Mutating a minibinder against a DUF3828 domain-containing protein

The target was a DUF3828 domain-containing protein, represented by this sequence: MNKLIFLVLLSTAALGAEDFQIPMQRALEFNRWYIKKVNNDRYPIQQGNEIDKFVTTSTMKKLRHADDPRYADAEFYEADFFIKSQYIGEDWAENVAIDSYDSDPVCVNVNITFGKKTQHTVIDCMVKEDGLWKIQSVAARDNN

The starting binder was a 69-residue minibinder: SEEIRRRLEEVAARAARLLRELERRGPTPELDRRIEAAAEEAKEVAGEMGKKPLGRPPLILRFVVRLAQ

This is the structural model for those sequences.
Amino acid sequence: MNKLIFLVLLSTAALGAEDFQIPMQRALEFNRWYIKKVNNDRYPIQQGNEIDKFVTTSTMKKLRHADDPRYADAEFYEADFFIKSQYIGEDWAENVAIDSYDSDPVCVNVNITFGKKTQHTVIDCMVKEDGLWKIQSVAARDNN
Amino acid sequence: SEEIRRRLEEVAARAARLLRELERRGPTPELDRRIEAAAEEAKEVAGEMGKKPLGRPPLILRFVVRLAQ
Repeated sequence: MNKLIFLVLLSTAALGAEDFQIPMQRALEFNRWYIKKVNNDRYPIQQGNEIDKFVTTSTMKKLRHADDPRYADAEFYEADFFIKSQYIGEDWAENVAIDSYDSDPVCVNVNITFGKKTQHTVIDCMVKEDGLWKIQSVAARDNN
Repeated sequence: SEEIRRRLEEVAARAARLLRELERRGPTPELDRRIEAAAEEAKEVAGEMGKKPLGRPPLILRFVVRLAQ
């Protein structure tokens, strides 16, 4: 008497998901690092060069070459360039998560949410520069 | 709390006065130090309200003035 035992291994193939995981994790790593730095009164744009691993050369030149005190503060400080806020909320530095992503011809757009109580979301335009995924630009997103 | 809100209003009033002086006189090293000191106090009180301000001292003062309104 043949007992036929079929073990059906249900596997879900996520085609193409691996191509976006790297820029998503890079964006998450950056935003966790950056918000903790500025929450502790460290200013990576002006202090050292660790930020160069995460942000494109052209964007860092723009951010560092805002030399005119009459105009640099106005543009830079209507909101922080990366956080797109004039402040850090109480639980933002410890609660950073990927919300969603999409891609367009220019970048992989990674939506990063800060906080749980009052959430704040930014969109990181991730591009490849010299083999590394880096932030080219950041936009604010309407909150959920 | 009411104590933090009262302190915010005091800090905001000093911040507004310094910002008016900055606009009238322009920056000087002495005024910049007073603005920097006021911005440190503004960060403390706004941070206790769960909104730690980001930025250079004059913008921190503008933020705390708006927060008090």

The site comprised the target's Tyr87–Gly89 strand, its flanking loop residues Gln86 and Glu90, and a nearby patch around Val38, Asn39 and Asp41. All structures and binding outcomes here were computed, and none was measured in an assay. Mutations refer to the binder, and each design was compared with the parent sequence, meaning the best design up to that point.

1. p.Gly55Met+p.Arg56Gln was evaluated for predicted binding, and the call was strongly unfavorable. Neither loop residue had contacted the target steadily, yet the mutant could not be placed with confidence. The loop may have needed glycine's backbone freedom, although the mutations were not separated.

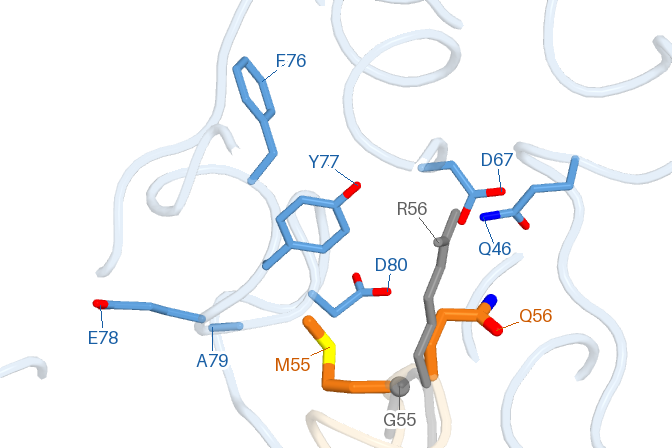
Binder p.Gly55Met+p.Arg56Gln near target Phe76–Asp80, with old side chains gray, new ones orange and target residues blue. The close-ups each come from a single predicted structure, whose polar contacts are dashed; the discussion ignores those that don't recur across predictions.

2. Predicted affinity after p.Gly50His was sharply reduced. The binder's Gly50 had formed a backbone hydrogen bond with target Glu90, and histidine left no reliable binding mode. Glycine tolerates tight spaces and unusual backbone angles, either of which this loop might have required.

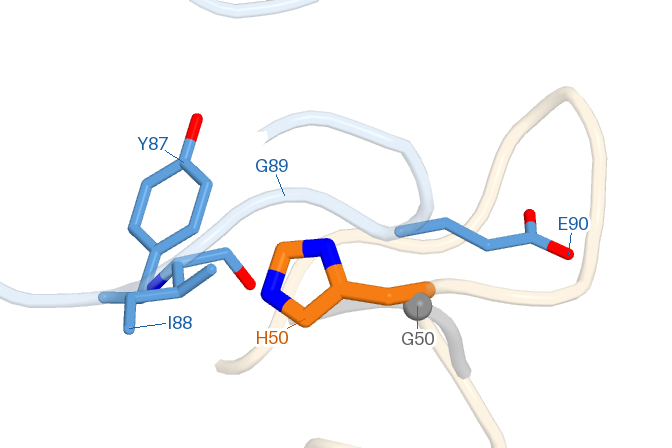
Binder p.Gly50His, overlaid on the parent's pose, beside target Tyr87–Glu90.

3. The call for p.Lys51Met was that modelled binding went up. This strand position rested against target Tyr87 before and after, and uncharged methionine plausibly suited the aromatic ring better. Elsewhere, binder Leu59 gained contact with target Glu78, while the losses included the salt bridge from binder Lys43 to target Asp41. This design became the parent sequence.

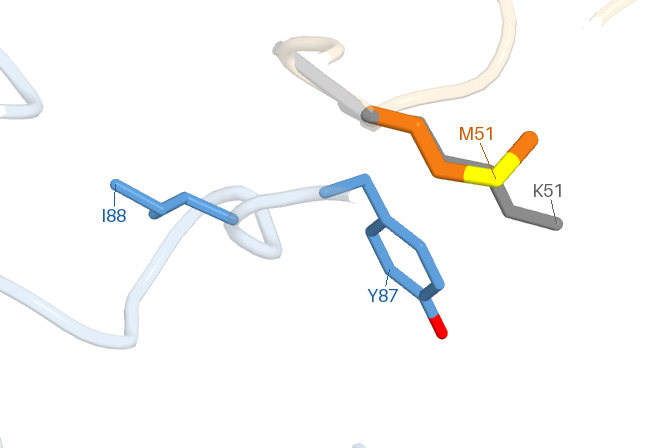
Binder p.Lys51Met beside target Tyr87 and Ile88.

4. The p.Leu54Ser+p.Leu59Phe variant was predicted to bind far less strongly than the parent sequence. Binder Leu54 had nestled against target Gln86, Tyr87 and Ile88, and binder Leu59 against target Glu78. No dependable complex emerged. Small, polar serine probably gave up hydrophobic packing, though phenylalanine may also have interfered.

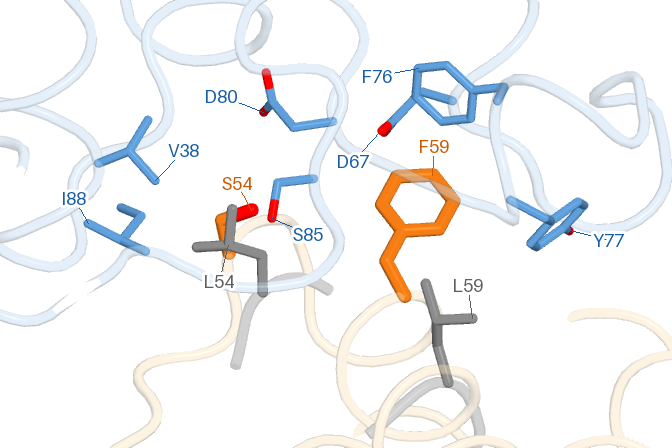
Binder p.Leu54Ser+p.Leu59Phe near target Val38, Tyr77, Asp80 and Ile88.

5. For p.Lys52His+p.Leu59Asp, the computed effect on binding was favorable. In the binder's strand, His52 kept the backbone bond to target Ile88, replaced lysine's salt bridge to target Asp41 with a hydrogen bond, and added a hydrogen bond to the backbone of target Asn39. In helix 3, Asp59 lost leucine's contact with target Glu78. Binder Lys43 regained its salt bridge, and the backbone of binder Gly55 bonded to target Tyr43. Histidine's compact polar ring may have suited this patch, and both mutations were carried forward.

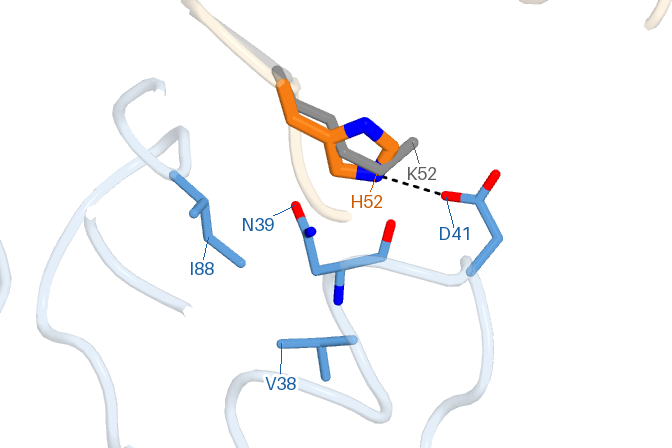
Binder p.Lys52His among target Val38, Asn39, Asp41 and Ile88.

6. Expected affinity after p.Leu54Ile+p.Arg66Gln improved. In the binder's loop, Ile54 retained the backbone bond to target Gln86 and the packing against Tyr87 and Ile88, but exchanged packing against target Val38 and Gln86 for Asp80. In helix 3, Gln66 hydrogen-bonded to target Gln86, which arginine had only grazed. Either the altered branching or the shorter amide could have helped, and both entered the parent sequence.

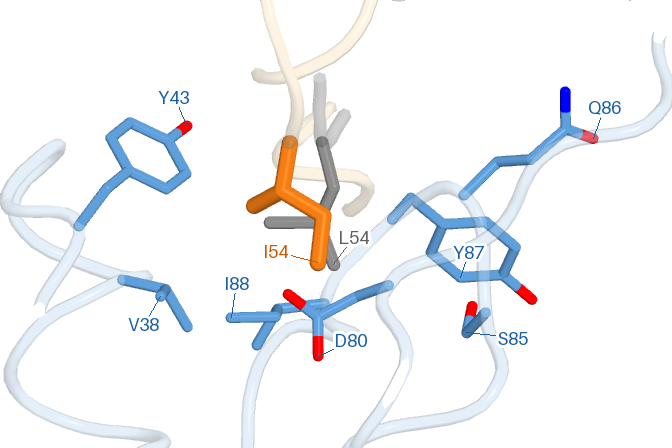
Binder p.Leu54Ile among target Val38, Asp80 and Gln86–Ile88.

7. With p.Leu22Phe+p.Met51Ser, predicted binding was down steeply. In helix 1, binder Phe22 reached target Tyr71, where leucine had made no lasting contact. Binder Ser51 still touched target Tyr87, but presumably covered the ring less well than methionine. A cost from phenylalanine could not be excluded.

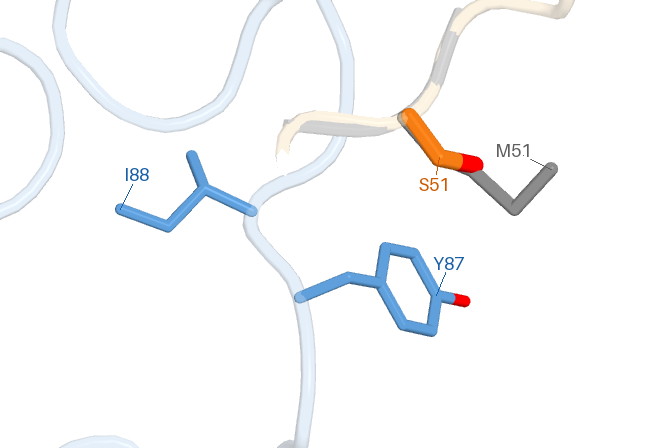
Binder p.Met51Ser beside target Tyr87 and Ile88.

8. The p.Ala13Ser+p.Lys43Arg variant was modelled as binding less strongly than the parent sequence. Binder position 13, in helix 1, had no persistent target contact in either form. In helix 2, Arg43 merely brushed target Asp41, with which lysine had formed a salt bridge, suggesting that positive charge alone was insufficient.

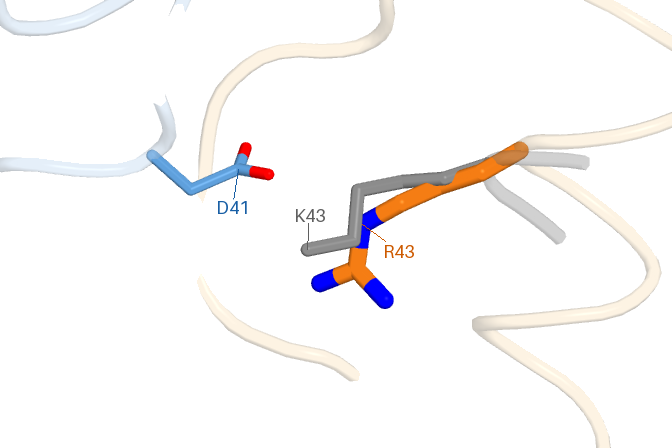
Binder p.Lys43Arg beside target Asp41.

9. Evaluation of p.Met51Tyr+p.Asp59Arg gave a strongly unfavorable binding prediction. Binder Tyr51 stayed against target Tyr87. Unlike aspartate, binder Arg59 engaged the target, bonding to the Tyr77 backbone and lying against Glu78 and Ala79. These added contacts did not explain the decline.

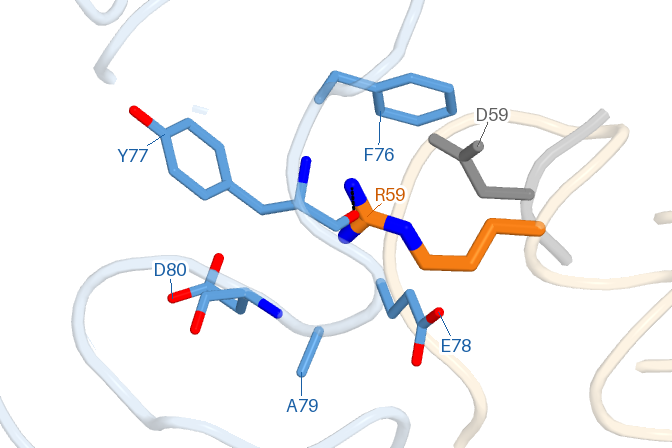
Binder p.Asp59Arg alongside target Phe76–Asp80.

10. Computed affinity after p.Ile54Asn+p.Asp59Leu was greatly reduced. Binder Ile54 had sat against target Asp80, Tyr87 and Ile88, and the mutant's placement was uncertain. Because earlier parents had tolerated Leu59, the polar residue at position 54 was the likelier cause, echoing design 4.

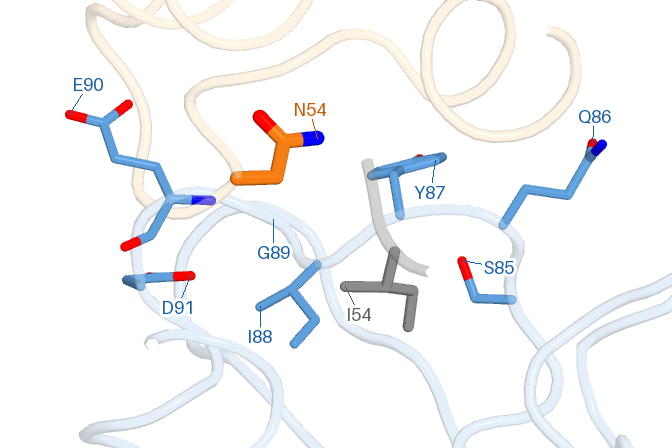
Binder p.Ile54Asn, overlaid on the parent's pose, beside target Ser85–Asp91.

11. The prediction for p.Pro27Glu+p.Phe63Leu was that binding fell markedly. The binder's loop residue Pro27 had leaned on target Tyr71, a contact glutamate lost. In helix 3, Leu63 still met target Gln86 and Tyr87, though without an aromatic ring. Either change could have weakened the packing against a tyrosine.

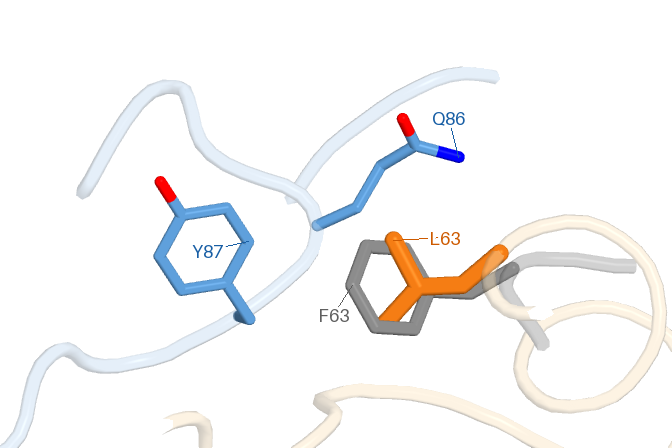
Binder p.Phe63Leu beside target Gln86 and Tyr87.

12. The p.Lys43Asn+p.Arg62Lys variant was expected to bind much less strongly than the parent sequence. Short, neutral Asn43 lost the salt bridge to target Asp41, while Lys62 in helix 3 gained a hydrogen bond to the backbone of target Ala74. Together with design 8, this suggested that the bridge mattered in this parent, although neither design isolated it.

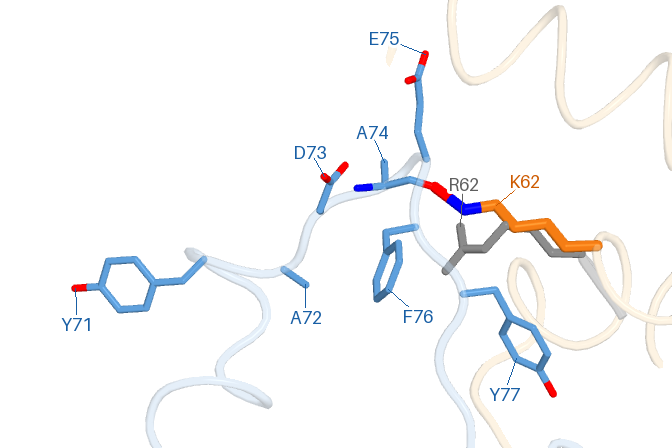
Binder p.Arg62Lys near target Tyr71–Tyr77.

13. p.Phe63Val was assessed alone, and its predicted effect on binding was unfavorable. Valine kept contact with target Gln86 but no longer reached Tyr87. Phenylalanine's larger ring therefore appeared useful for spanning both residues.

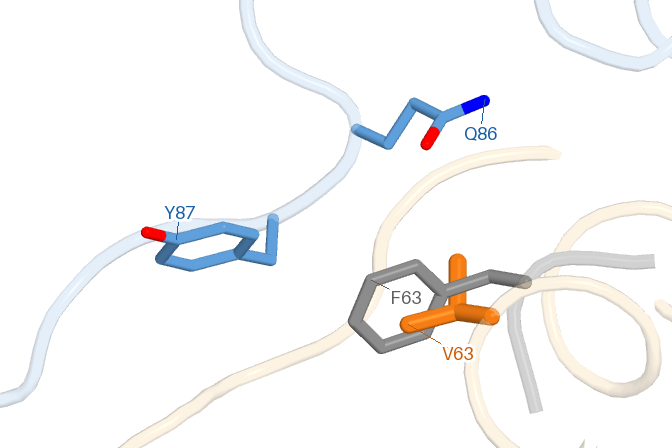
Binder p.Phe63Val beside target Gln86 and Tyr87.

14. Modelled affinity after p.Leu19Lys+p.His52Val dropped sharply. Binder position 19, in helix 1, made no steady contact before or after. Binder Val52 preserved the backbone bond to target Ile88 but lost the interactions with target Asn39 and Asp41. A nonpolar side chain probably suited that patch poorly, although Lys19 might also have disturbed the binder's fold.

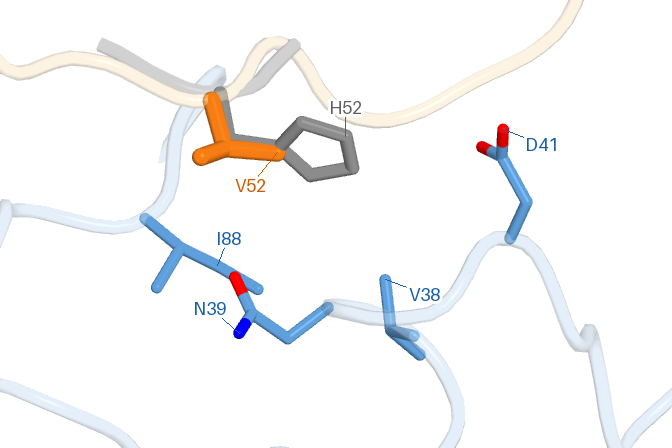
Binder p.His52Val among target Val38, Asn39, Asp41 and Ile88.

15. The call for p.Pro27Gln+p.Phe63Leu was that computed binding went far down. Binder Gln27 lost target Tyr71, while binder Leu63 retained target Gln86 and Tyr87. The resemblance to design 11 argued against glutamate's charge as the sole problem there, but left the losses of proline and phenylalanine entangled.

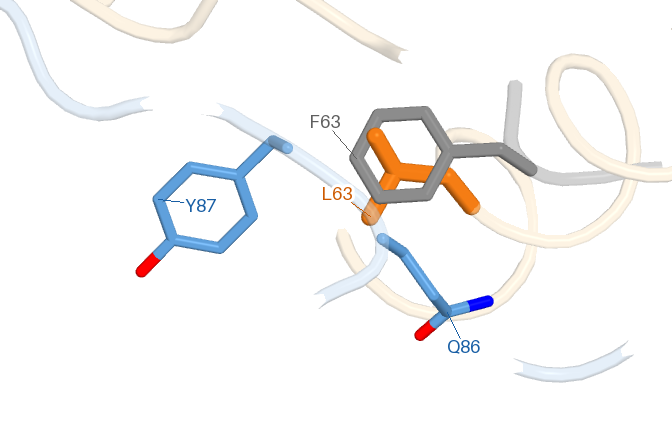
Binder p.Phe63Leu with target Gln86 and Tyr87.

16. The p.His52Lys+p.Arg56Ser variant was predicted to bind less strongly than the parent sequence. Binder Lys52 restored its salt bridge to target Asp41 but lost the hydrogen bond to the backbone of target Asn39. Loop position 56 of the binder remained without a steady partner. Like design 5, this pointed toward histidine, though an effect of serine on the loop remained possible.

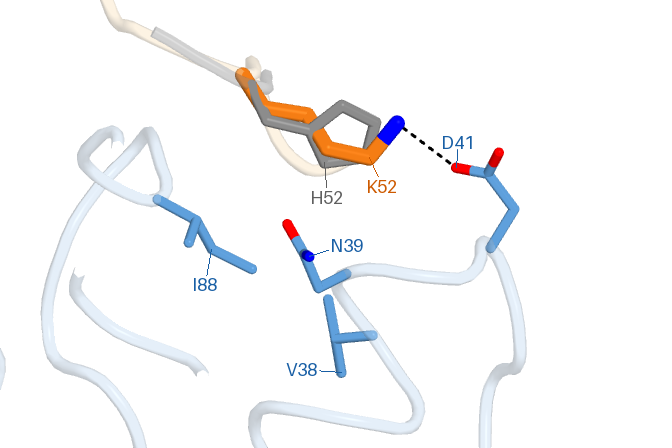
Binder p.His52Lys among target Val38, Asn39, Asp41 and Ile88.

17. For p.Gly50Leu+p.Gly55Ala, the binding prediction was strongly unfavorable. The backbones of binder Gly50 and Gly55 had bonded to target Glu90 and Tyr43, respectively, and the mutant had no trustworthy docked arrangement. As in designs 1 and 2, added side chains may have distorted the loops flanking the binder's strand.

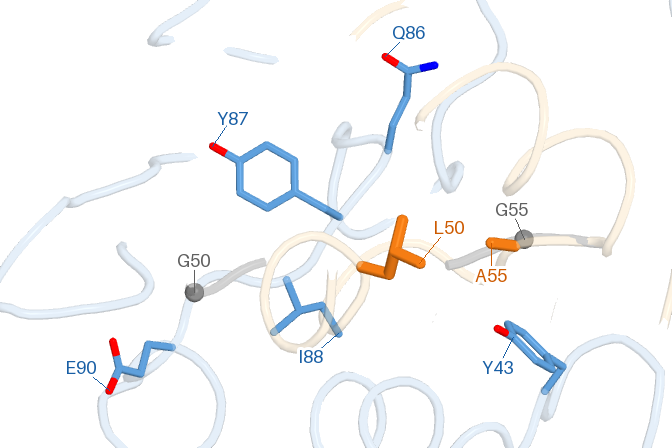
Binder p.Gly50Leu+p.Gly55Ala, overlaid on the parent's pose, near target Tyr43, Tyr87 and Glu90.

Design 6 was the best overall, carrying p.Lys51Met+p.Lys52His+p.Leu54Ile+p.Leu59Asp+p.Arg66Gln. Its predicted binding was far better than that of the starting binder, and its interface was modelled confidently.

Final sequence: SEEIRRRLEEVAARAARLLRELERRGPTPELDRRIEAAAEEAKEVAGEMGMHPIGRPPDILRFVVQLAQ

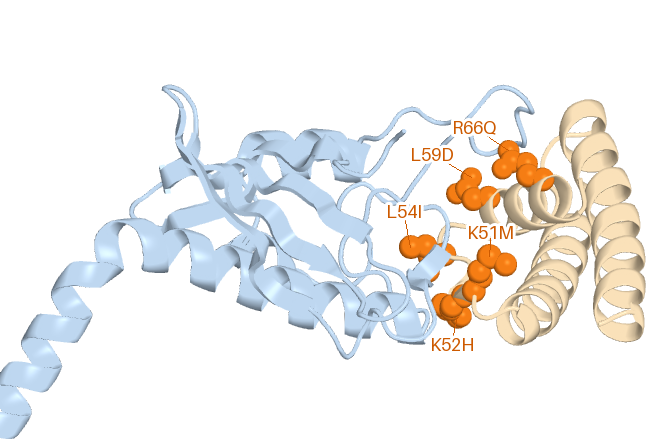
The final complex, with the target pale blue, the binder pale orange and side chains that differ from the start as orange spheres.

The predictions favored a short binder strand and adjoining loops that paired with the target's backbone at Gln86, Ile88 and Glu90, with glycine kept at binder positions 50 and 55. Around target Tyr87, they favored hydrophobic binder side chains: methionine at 51, isoleucine at 54 and phenylalanine at 63. The target's polar Asn39 and Asp41 patch was best served by binder His52 and Lys43. Binder Gln66 against target Gln86 and binder Pro27 against target Tyr71 completed the interface. Of these preferences, only those at 50, 51 and 63 rested on single mutations. The predictions disfavored designs that replaced the glycines or Pro27, put small polar residues at 51 or 54, shrank Phe63, or removed the polar contacts at 43 and 52, even where new contacts appeared elsewhere.